An antibody approaching this site on TonB, an energy transducer from Marinomonas, meets a chemically mixed surface. Lysines and arginines crowd around a few acidic and hydrophobic side chains, spread over helices, loops and a strand. Burying such a surface strips water from its charges, so a binder has to offer them new partners while also fitting the nonpolar patches.

Target sequence: MAHNKRYPRASRRRNEEGVVSLSFVAHADGSVSDVSITKSSGYKRLDNAVLDMIKRSVPLPVFTKGMVESELRINLPVSFKLSDYR

Starting antibody Fv: VH: EVKLEESGGGLVQPGGSMKLSCATSGFTFSEYNMDWVRQSPEKGLEWVAEINNDPKLYATYYAESVKGRFTISRDDSKRRVYLQMNTLRAEDTGIYYCTGQLEEDRAFEYWGQGTLVTVSA VL: DVVMTQTPLSLPVSLGNQASISCRSSQSVLDSEDNTYLHWYLQKPGQSPKLLIYKVSNRFSGVPDRFSGSGSGTDFTLKISRVEAEDLGVYFCSQNAHIPYTFGSGTKLEIK

Here is the predicted structure of the unmutated complex.
Amino acid sequence: MAHNKRYPRASRRRNEEGVVSLSFVAHADGSVSDVSITKSSGYKRLDNAVLDMIKRSVPLPVFTKGMVESELRINLPVSFKLSDYR
Amino acid sequence: EVKLEESGGGLVQPGGSMKLSCATSGFTFSEYNMDWVRQSPEKGLEWVAEINNDPKLYATYYAESVKGRFTISRDDSKRRVYLQMNTLRAEDTGIYYCTGQLEEDRAFEYWGQGTLVTVSA
Amino acid sequence: DVVMTQTPLSLPVSLGNQASISCRSSQSVLDSEDNTYLHWYLQKPGQSPKLLIYKVSNRFSGVPDRFSGSGSGTDFTLKISRVEAEDLGVYFCSQNAHIPYTFGSGTKLEIK
Repeated sequence: MAHNKRYPRASRRRNEEGVVSLSFVAHADGSVSDVSITKSSGYKRLDNAVLDMIKRSVPLPVFTKGMVESELRINLPVSFKLSDYR
Repeated sequence: EVKLEESGGGLVQPGGSMKLSCATSGFTFSEYNMDWVRQSPEKGLEWVAEINNDPKLYATYYAESVKGRFTISRDDSKRRVYLQMNTLRAEDTGIYYCTGQLEEDRAFEYWGQGTLVTVSA
Repeated sequence: DVVMTQTPLSLPVSLGNQASISCRSSQSVLDSEDNTYLHWYLQKPGQSPKLLIYKVSNRFSGVPDRFSGSGSGTDFTLKISRVEAEDLGVYFCSQNAHIPYTFGSGTKLEIK
């Protein structure tokens, strides 16, 4: 979930912004697999922040509640904009 | 002694498929992100794909030119890396190297000898 | 994409002389305080690339001390203080701060 997003301090100091596009498979037990950065922000640090965010969000209890399928592919854009930070 | 040995290259027609394999030994495989880098006379050295070492994610990255066509994978129990290549094009021709890097350095520390992929009608 | 520009493309040198190779990046390759992800490789004839220098100035294991790297910002230099026959081949720089990782086009070091 987006509330696990953390904007890296080094990226904020360097005015690094962008969108990281992530694809993964969510499973009924809340685990994820087949994780791919489908579009890099161009900054490995921002990409790594998104990977850390997903890792902190597993297990995904929201997605296991009410899932009809045993698994589901999720495509998730994650934005880093300085204007979103005080 | 560190060893990386690529295999599975050869001649293939455009639109074909091929799977490369890389057998590794002599280093702590689970600590390394693993990458494929290719080399051709036209484009020189070109990074192709990466799979990270985190067993919770094994997150992947792809060069734009191969995205949707190539799939990198790893089997840490066998210390192997794979590259599945689909919908091959003439511009995919080159020597494919298996290599790896520690995230803190991101330098390609160890390289195999390479396997030649030729995509020709 | 970060473009890595090497000069010269060909460097004829007499054995025993110094060689100097330049690498310029189209944007900063600094990722954190001390992590400048600029690396140098040597590809000897008929061989795969081998790591020489990582993060600007650190010699990889087994690399002789006649090899040194320097630079900052976007401008980087590899120096060979006393060229030996075993140093001949193609030198590549790379940046690994930004996806996609990119390489220079190479500098061929050859006997004058």

All structures and outcomes here were computed, not measured: changes in binding reflect how a structure prediction model rated each interface. The prefixes H: and L: mark the antibody's heavy and light chains, each numbered sequentially, and unprefixed residue numbers belong to the target. A script chose the mutations, building each variant on the best design so far, called the reference. The first reference was the starting Fv, which the model could not place confidently on TonB.

## Variant 1

H:Tyr58 to Phe in CDR-H2, H:Arg106 to Tyr in CDR-H3 and L:Glu33 to Lys in CDR-L1 together scored below the reference. These mutations removed a hydroxyl, replaced a cation with a ring and reversed a charge. Neither design had a reliable pose, so contacts could not explain the decline.

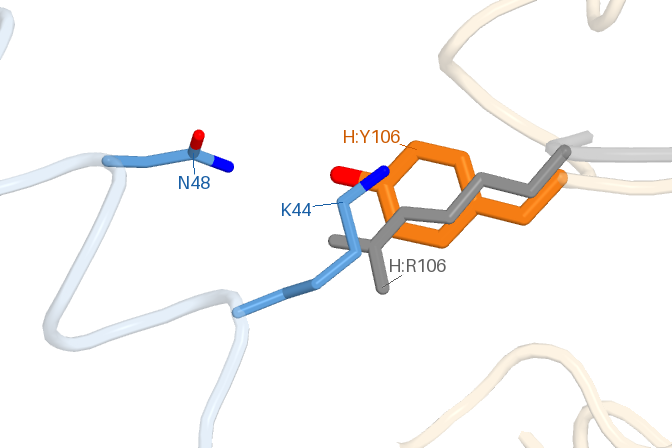
H:Arg106 to Tyr with target Lys44 and Asn48, showing the old side chain in gray, the new one in orange and the target's residues in blue. The close-ups each come from a single predicted structure, whose polar contacts are dashed; the text follows the consensus of the predictions, so the two can differ.

## Variant 2

L:Ser32 to Thr left predicted affinity essentially unchanged. The mutation kept a hydroxyl in CDR-L1 and added only a methyl group. Docking remained uncertain, and the starting Fv stayed the reference.

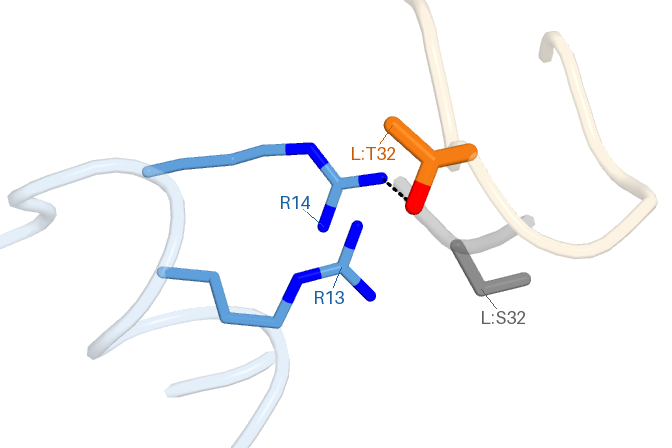
L:Ser32 to Thr with target Arg13 and Arg14, the old binder superposed on the new pose.

## Variant 3

Pairing L:Ser32 to Arg with L:Ile99 to Glu lowered predicted affinity. One mutation put a positive charge in CDR-L1, and the other replaced a hydrophobic CDR-L3 side chain with an acid. With the pose still unresolved, neither could be singled out.

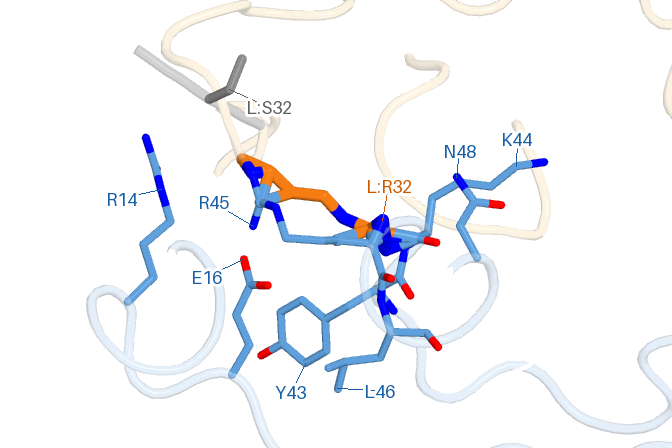
L:Ser32 to Arg with target residues including Arg14, Glu16, Lys44 and Arg45.

## Variant 4

The variant carrying H:Leu57 to Pro and L:Ser32 to Tyr underperformed in silico. Proline restricts the backbone, here in CDR-H2, while tyrosine is far bulkier than serine. No dependable interface emerged to show which mattered.

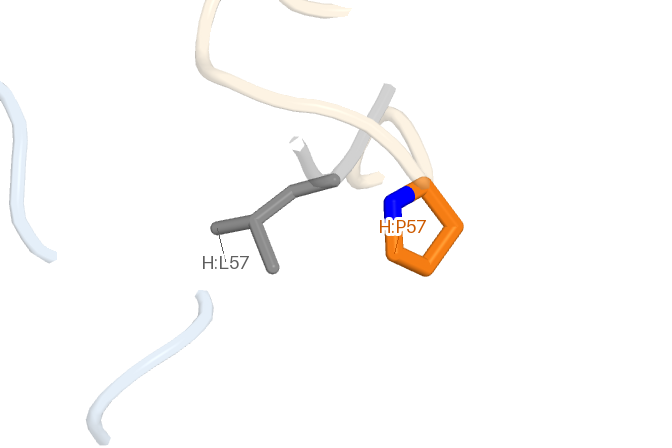
H:Leu57 to Pro, the old binder superposed on the new pose, with no target residue close enough to draw.

## Variant 5

H:Glu50 to His and H:Leu57 to Ala scored below the reference. CDR-H2 gave up both a negative charge and most of a hydrophobic side chain. Either might matter against this surface, but placement was too uncertain to tell.

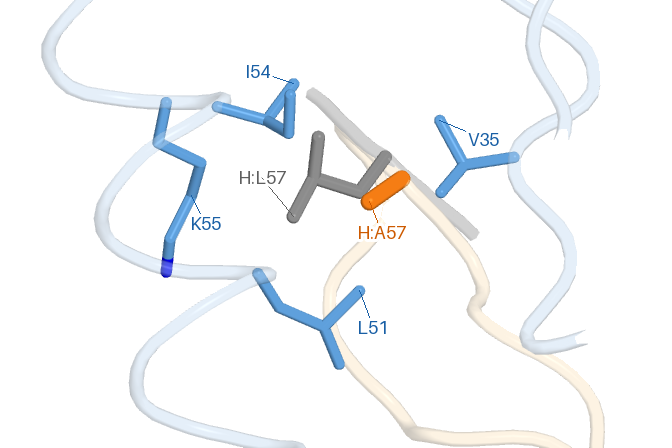
H:Leu57 to Ala with target Val35, Leu51, Ile54 and Lys55.

## Variant 6

With H:Lys56 to His, predicted affinity was higher. The model now placed the antibody confidently, with the CDR-H2 histidine resting against Asn48 and Leu51 on a target helix. A compact, mostly neutral ring plausibly suited this spot better than a long cation on an already basic target. This variant became the reference.

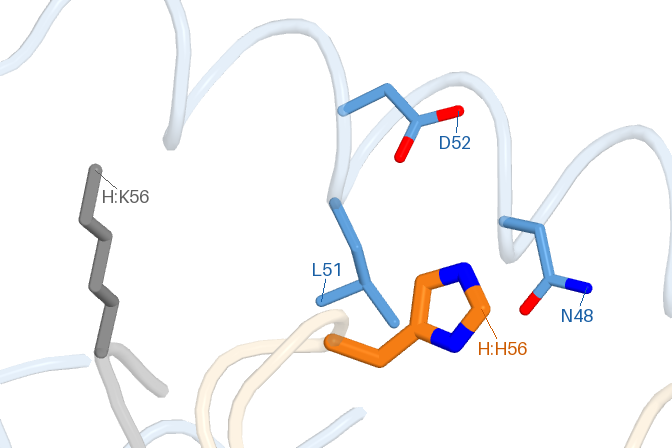
H:Lys56 to His with target Asn48, Leu51 and Asp52, the old binder superposed on the new pose.

## Variant 7

H:Asp54 to Gln, H:Pro55 to Gln and L:Ser32 to Trp together scored level with the reference. H:54 lost a marginal contact with Lys55, while H:55 kept its backbone hydrogen bond to that lysine. The tryptophan lay against Ala10 and Arg13, where serine had only grazed Arg45. The added contact brought no net benefit, and the mutations were not kept.

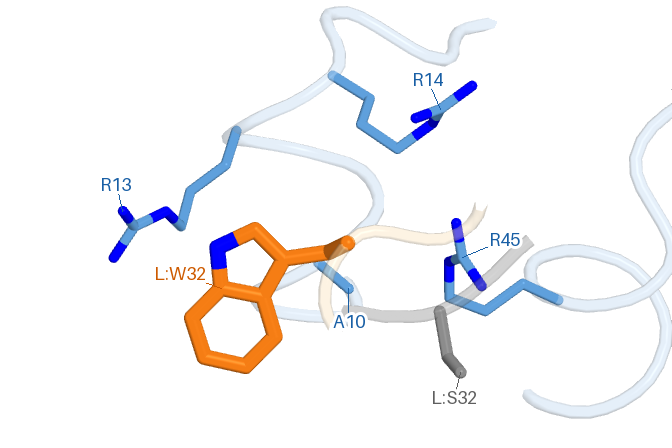
L:Ser32 to Trp with target Ala10, Arg13, Arg14 and Arg45.

## Variant 8

Combining H:Leu57 to Thr, H:Arg106 to Tyr and L:Ser28 to Asp made predicted affinity far lower. The confident pose disappeared. In the reference, H:Leu57 had nestled against Val35, Ile54 and Lys55, H:Arg106 had lain against Lys44 despite their like charges, and L:Ser28 had made no consistent contact. A smaller, more polar threonine may have covered the hydrophobic patch poorly, although losing the arginine could also have contributed.

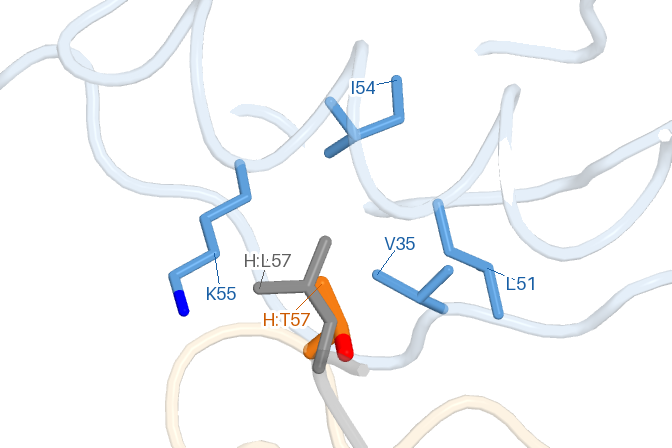
H:Leu57 to Thr with target Val35, Leu51, Ile54 and Lys55.

## Variant 9

L:Tyr37 to Ser made no appreciable difference in silico. Neither side chain at this CDR-L1 position engaged the target consistently. Elsewhere, L:Asp34 gained a salt bridge with Arg45, while H:Glu103 lost its bridge with Lys44 and some heavy-chain packing slipped. These shifts may have offset each other, and the reference stood.

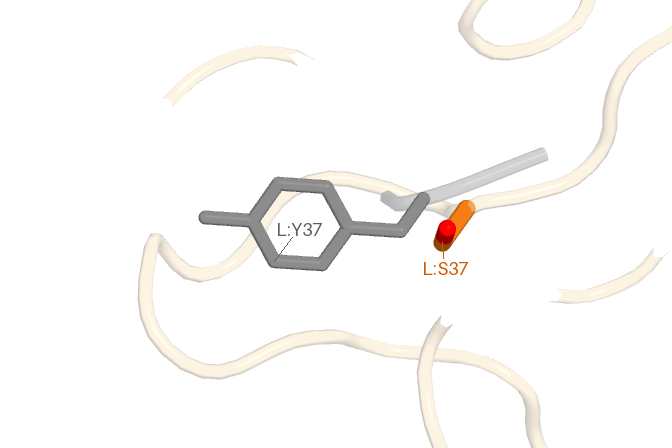
L:Tyr37 to Ser, with no target residue close enough to draw.

## Variant 10

L:Ile99 to Asp underperformed the reference in silico. Isoleucine had packed against Ser40 and Lys44, whereas aspartate retained only Ser40 and sat close to the negative Asp47. H:Tyr61 and H:Glu103 also lost their hold on Lys44, though L:Tyr101 gained packing there. Charge repulsion and reduced nonpolar contact probably explained the decline, consistent with the glutamate in variant 3. Even a basic target has places that disfavor an acid.

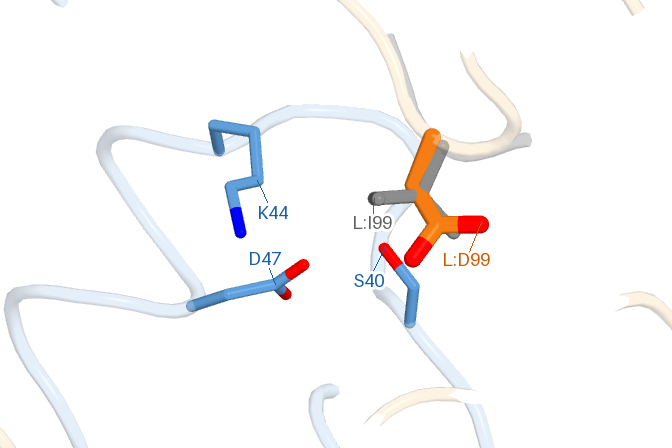
L:Ile99 to Asp with target Ser40, Lys44 and Asp47.

## Variant 11

The CDR-H2 mutations H:Glu50 to Ile, H:Leu57 to Tyr and H:Tyr58 to Phe scored far below the reference. The model could no longer settle on a pose. H:Glu50 had formed a salt bridge with Lys44, which isoleucine cannot do, and tyrosine may have been too large for the leucine's place beside Val35 and Ile54. H:Tyr58 had only brushed Val35. The first two mutations were thus the likelier causes, though neither was isolated.

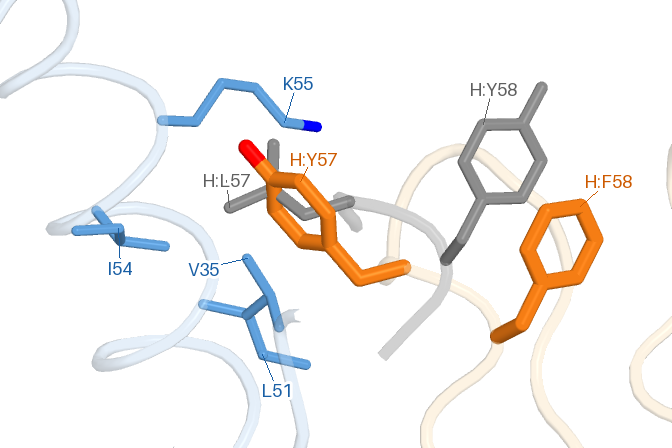
H:Leu57 to Tyr and H:Tyr58 to Phe with target Val35, Leu51, Ile54 and Lys55.

## Variant 12

H:Pro55 to Val outperformed the reference in silico. Both residues hydrogen-bonded to Lys55 through the backbone, so the differences lay elsewhere. H:His56 gained a hydrogen bond to Asp52 and L:Ile99 a backbone bond with Gly42, while H:Thr60 lost a bond to the Val35 backbone. Valine may have let CDR-H2 settle more favorably, though simply removing proline had brought no net gain in variant 7. The valine was carried forward.

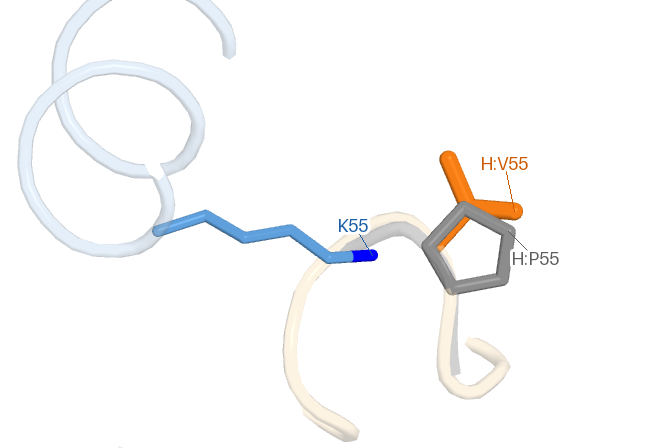
H:Pro55 to Val with target Lys55.

## Variant 13

After L:Glu33 to Asp, predicted affinity held steady. Glutamate had only skimmed Arg14, while the shorter acid packed against Arg45 and formed a salt bridge with it. However, neighboring L:Asp31 gave up its packing and backbone hydrogen bond with that same arginine. The loop seemed to have traded contacts, and the mutation was not retained.

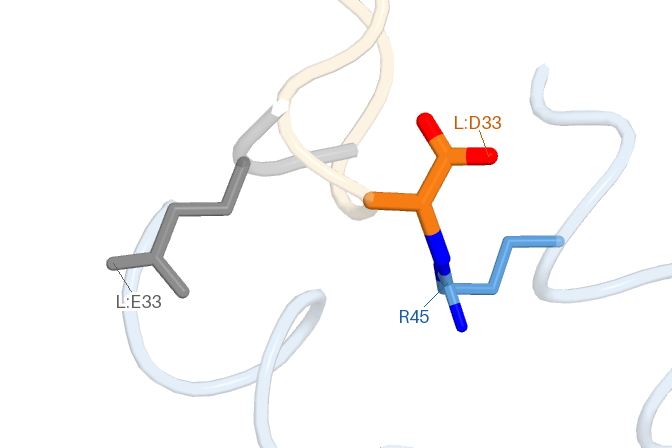
L:Glu33 to Asp with target Arg45, the old binder superposed on the new pose.

## Variant 14

L:Asp31 to Leu scored far below the reference. The CDR-L1 aspartate had held Arg45 through a salt bridge, packing and a backbone hydrogen bond, whereas leucine made only glancing contact with Arg14, Glu16 and Arg45. CDR-L3 also lost backbone bonds, from L:Ala97 to Lys44 and from L:Ile99 to Gly42. A hydrophobic side chain in this charged setting apparently unseated both light-chain loops.

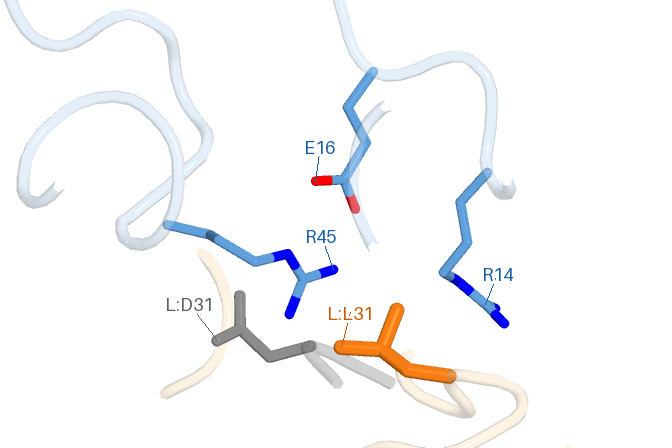
L:Asp31 to Leu with target Arg14, Glu16 and Arg45.

## Variant 15

H:Glu31 to Lys in CDR-H1 and H:Phe108 to Leu in CDR-H3 together raised predicted affinity. Neither position touched the target consistently before or after, and the backbone bond between L:Ile99 and Gly42 was lost. The contacts did not explain the gain, though an indirect effect on loop shape was possible. Both mutations entered the reference.

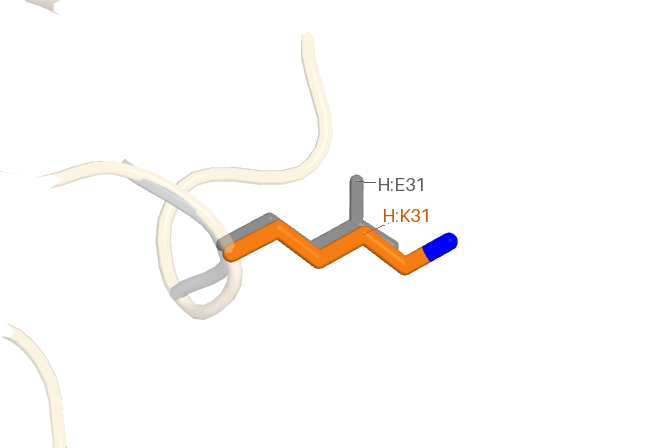
H:Glu31 to Lys, with no target residue close enough to draw.

## Variant 16

With H:Asn52 to Tyr, H:Asp54 to Glu and L:Ile99 to Pro, the design scored above the reference. Asparagine had scarcely reached Leu51, but tyrosine packed against Lys44, Asn48 and Leu51 and hydrogen-bonded to Lys44 and Asn48. Proline kept isoleucine's contacts with Ser40 and Lys44 and added Tyr43, while L:Tyr101 gained packing on Lys44. In exchange, H:54 lost its backbone bond to Lys55, and H:His56 no longer leaned on Asn48.

Fuller enclosure of Lys44 was a plausible reason for the gain, since a lysine offers both a hydrocarbon stem and a charged tip. No mutation was tested alone, and all three were carried forward.

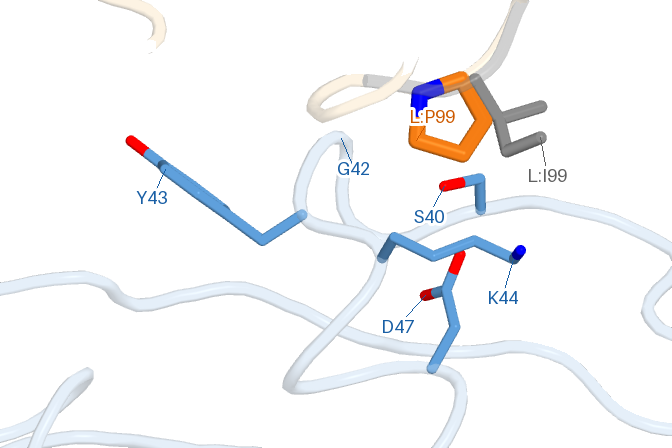
L:Ile99 to Pro with target Ser40, Gly42, Tyr43, Lys44 and Asp47.

## Variant 17

H:Thr28 to Ser, H:Val55 to Lys and L:Glu33 to Asp performed on a par with the reference in silico. H:28 stayed clear of the target, and H:55 lost its backbone bond to Lys55. L:Asp33 again formed a salt bridge with Arg45, but Lys44 lost packing from H:Tyr52 and its bridge with H:Glu103. Gains and losses appeared to balance, leaving the reference in place.

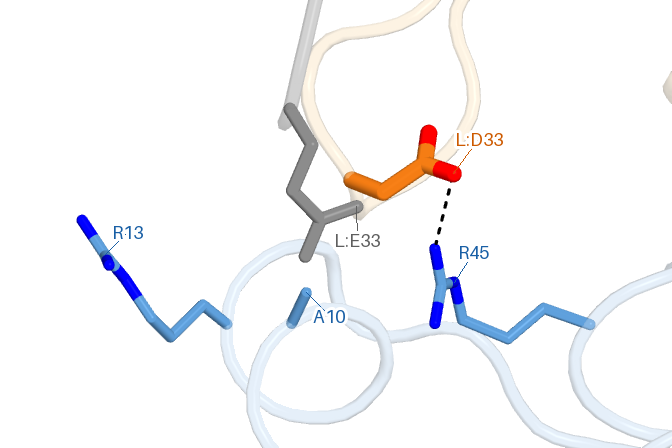
L:Glu33 to Asp with target Ala10, Arg13 and Arg45.

## Variant 18

H:Val55 to Lys, H:Gln101 to Ser and L:Glu33 to Asp left predicted affinity about the same. The backbone bond to Lys55 passed from H:55 to H:Glu54, and H:101 in CDR-H3 remained out of steady contact. This time L:Asp33 only grazed Ala10 and Arg45. L:Asp31 lost its salt bridge and H:Tyr52 its packing on Lys44, suggesting that neither contact was indispensable alone. The mutations were not kept.

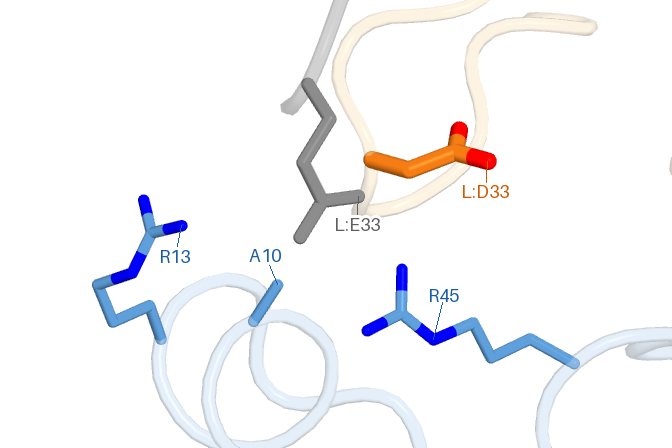
L:Glu33 to Asp with target Ala10, Arg13 and Arg45.

## The resulting design

Variant 16 was the best overall, with a confidently modelled interface and a predicted affinity far higher than the starting Fv's. It carried H:Glu31 to Lys, H:Asn52 to Tyr, H:Asp54 to Glu, H:Pro55 to Val, H:Lys56 to His, H:Phe108 to Leu and L:Ile99 to Pro.

Final Fv: VH: EVKLEESGGGLVQPGGSMKLSCATSGFTFSKYNMDWVRQSPEKGLEWVAEIYNEVHLYATYYAESVKGRFTISRDDSKRRVYLQMNTLRAEDTGIYYCTGQLEEDRALEYWGQGTLVTVSA VL: DVVMTQTPLSLPVSLGNQASISCRSSQSVLDSEDNTYLHWYLQKPGQSPKLLIYKVSNRFSGVPDRFSGSGSGTDFTLKISRVEAEDLGVYFCSQNAHPPYTFGSGTKLEIK

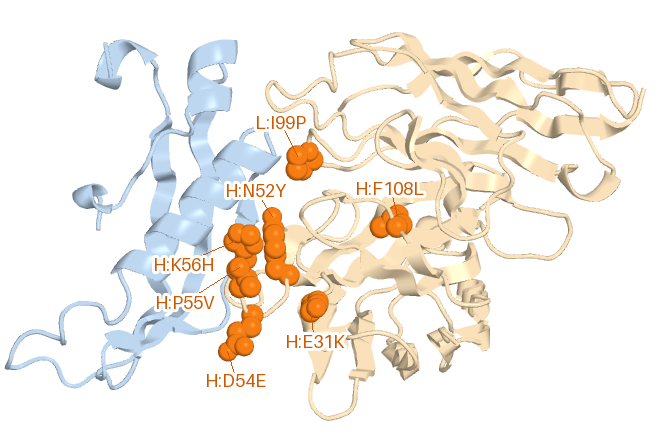
The final complex, with the target in pale blue, the binder in pale orange and side chains that differ from the start as orange spheres.

## What this target wants

The predictions favor a binder that surrounds Lys44 with acids and rings. H:Glu50 and H:Glu103 supplied salt bridges, while H:Tyr52, H:Tyr61 and L:Tyr101 packed against it. At L:31, facing Arg45, they favor aspartate over a hydrophobic side chain, whereas L:99 suits a nonpolar residue such as proline or isoleucine.

Along the neighboring helix, they favor valine at H:55, histidine at H:56 beside Leu51 and Asp52, and leucine at H:57 against Val35 and Ile54. Every variant replacing that leucine scored lower, although each carried other mutations. Backbone hydrogen bonds completed the modelled interface, from framework H:Thr60 to Val35 and Ile37 and from L:Ala97 to Lys44.

The predictions argue against returning lysine to H:56, placing an acid at L:99 near Asp47, or removing the acids at L:31 and, less certainly, H:50. Extra contacts from L:32 or L:33 brought no net gain, so the predictions favor preserving the fit around Lys44, Arg45 and the hydrophobic patch over extending the rim.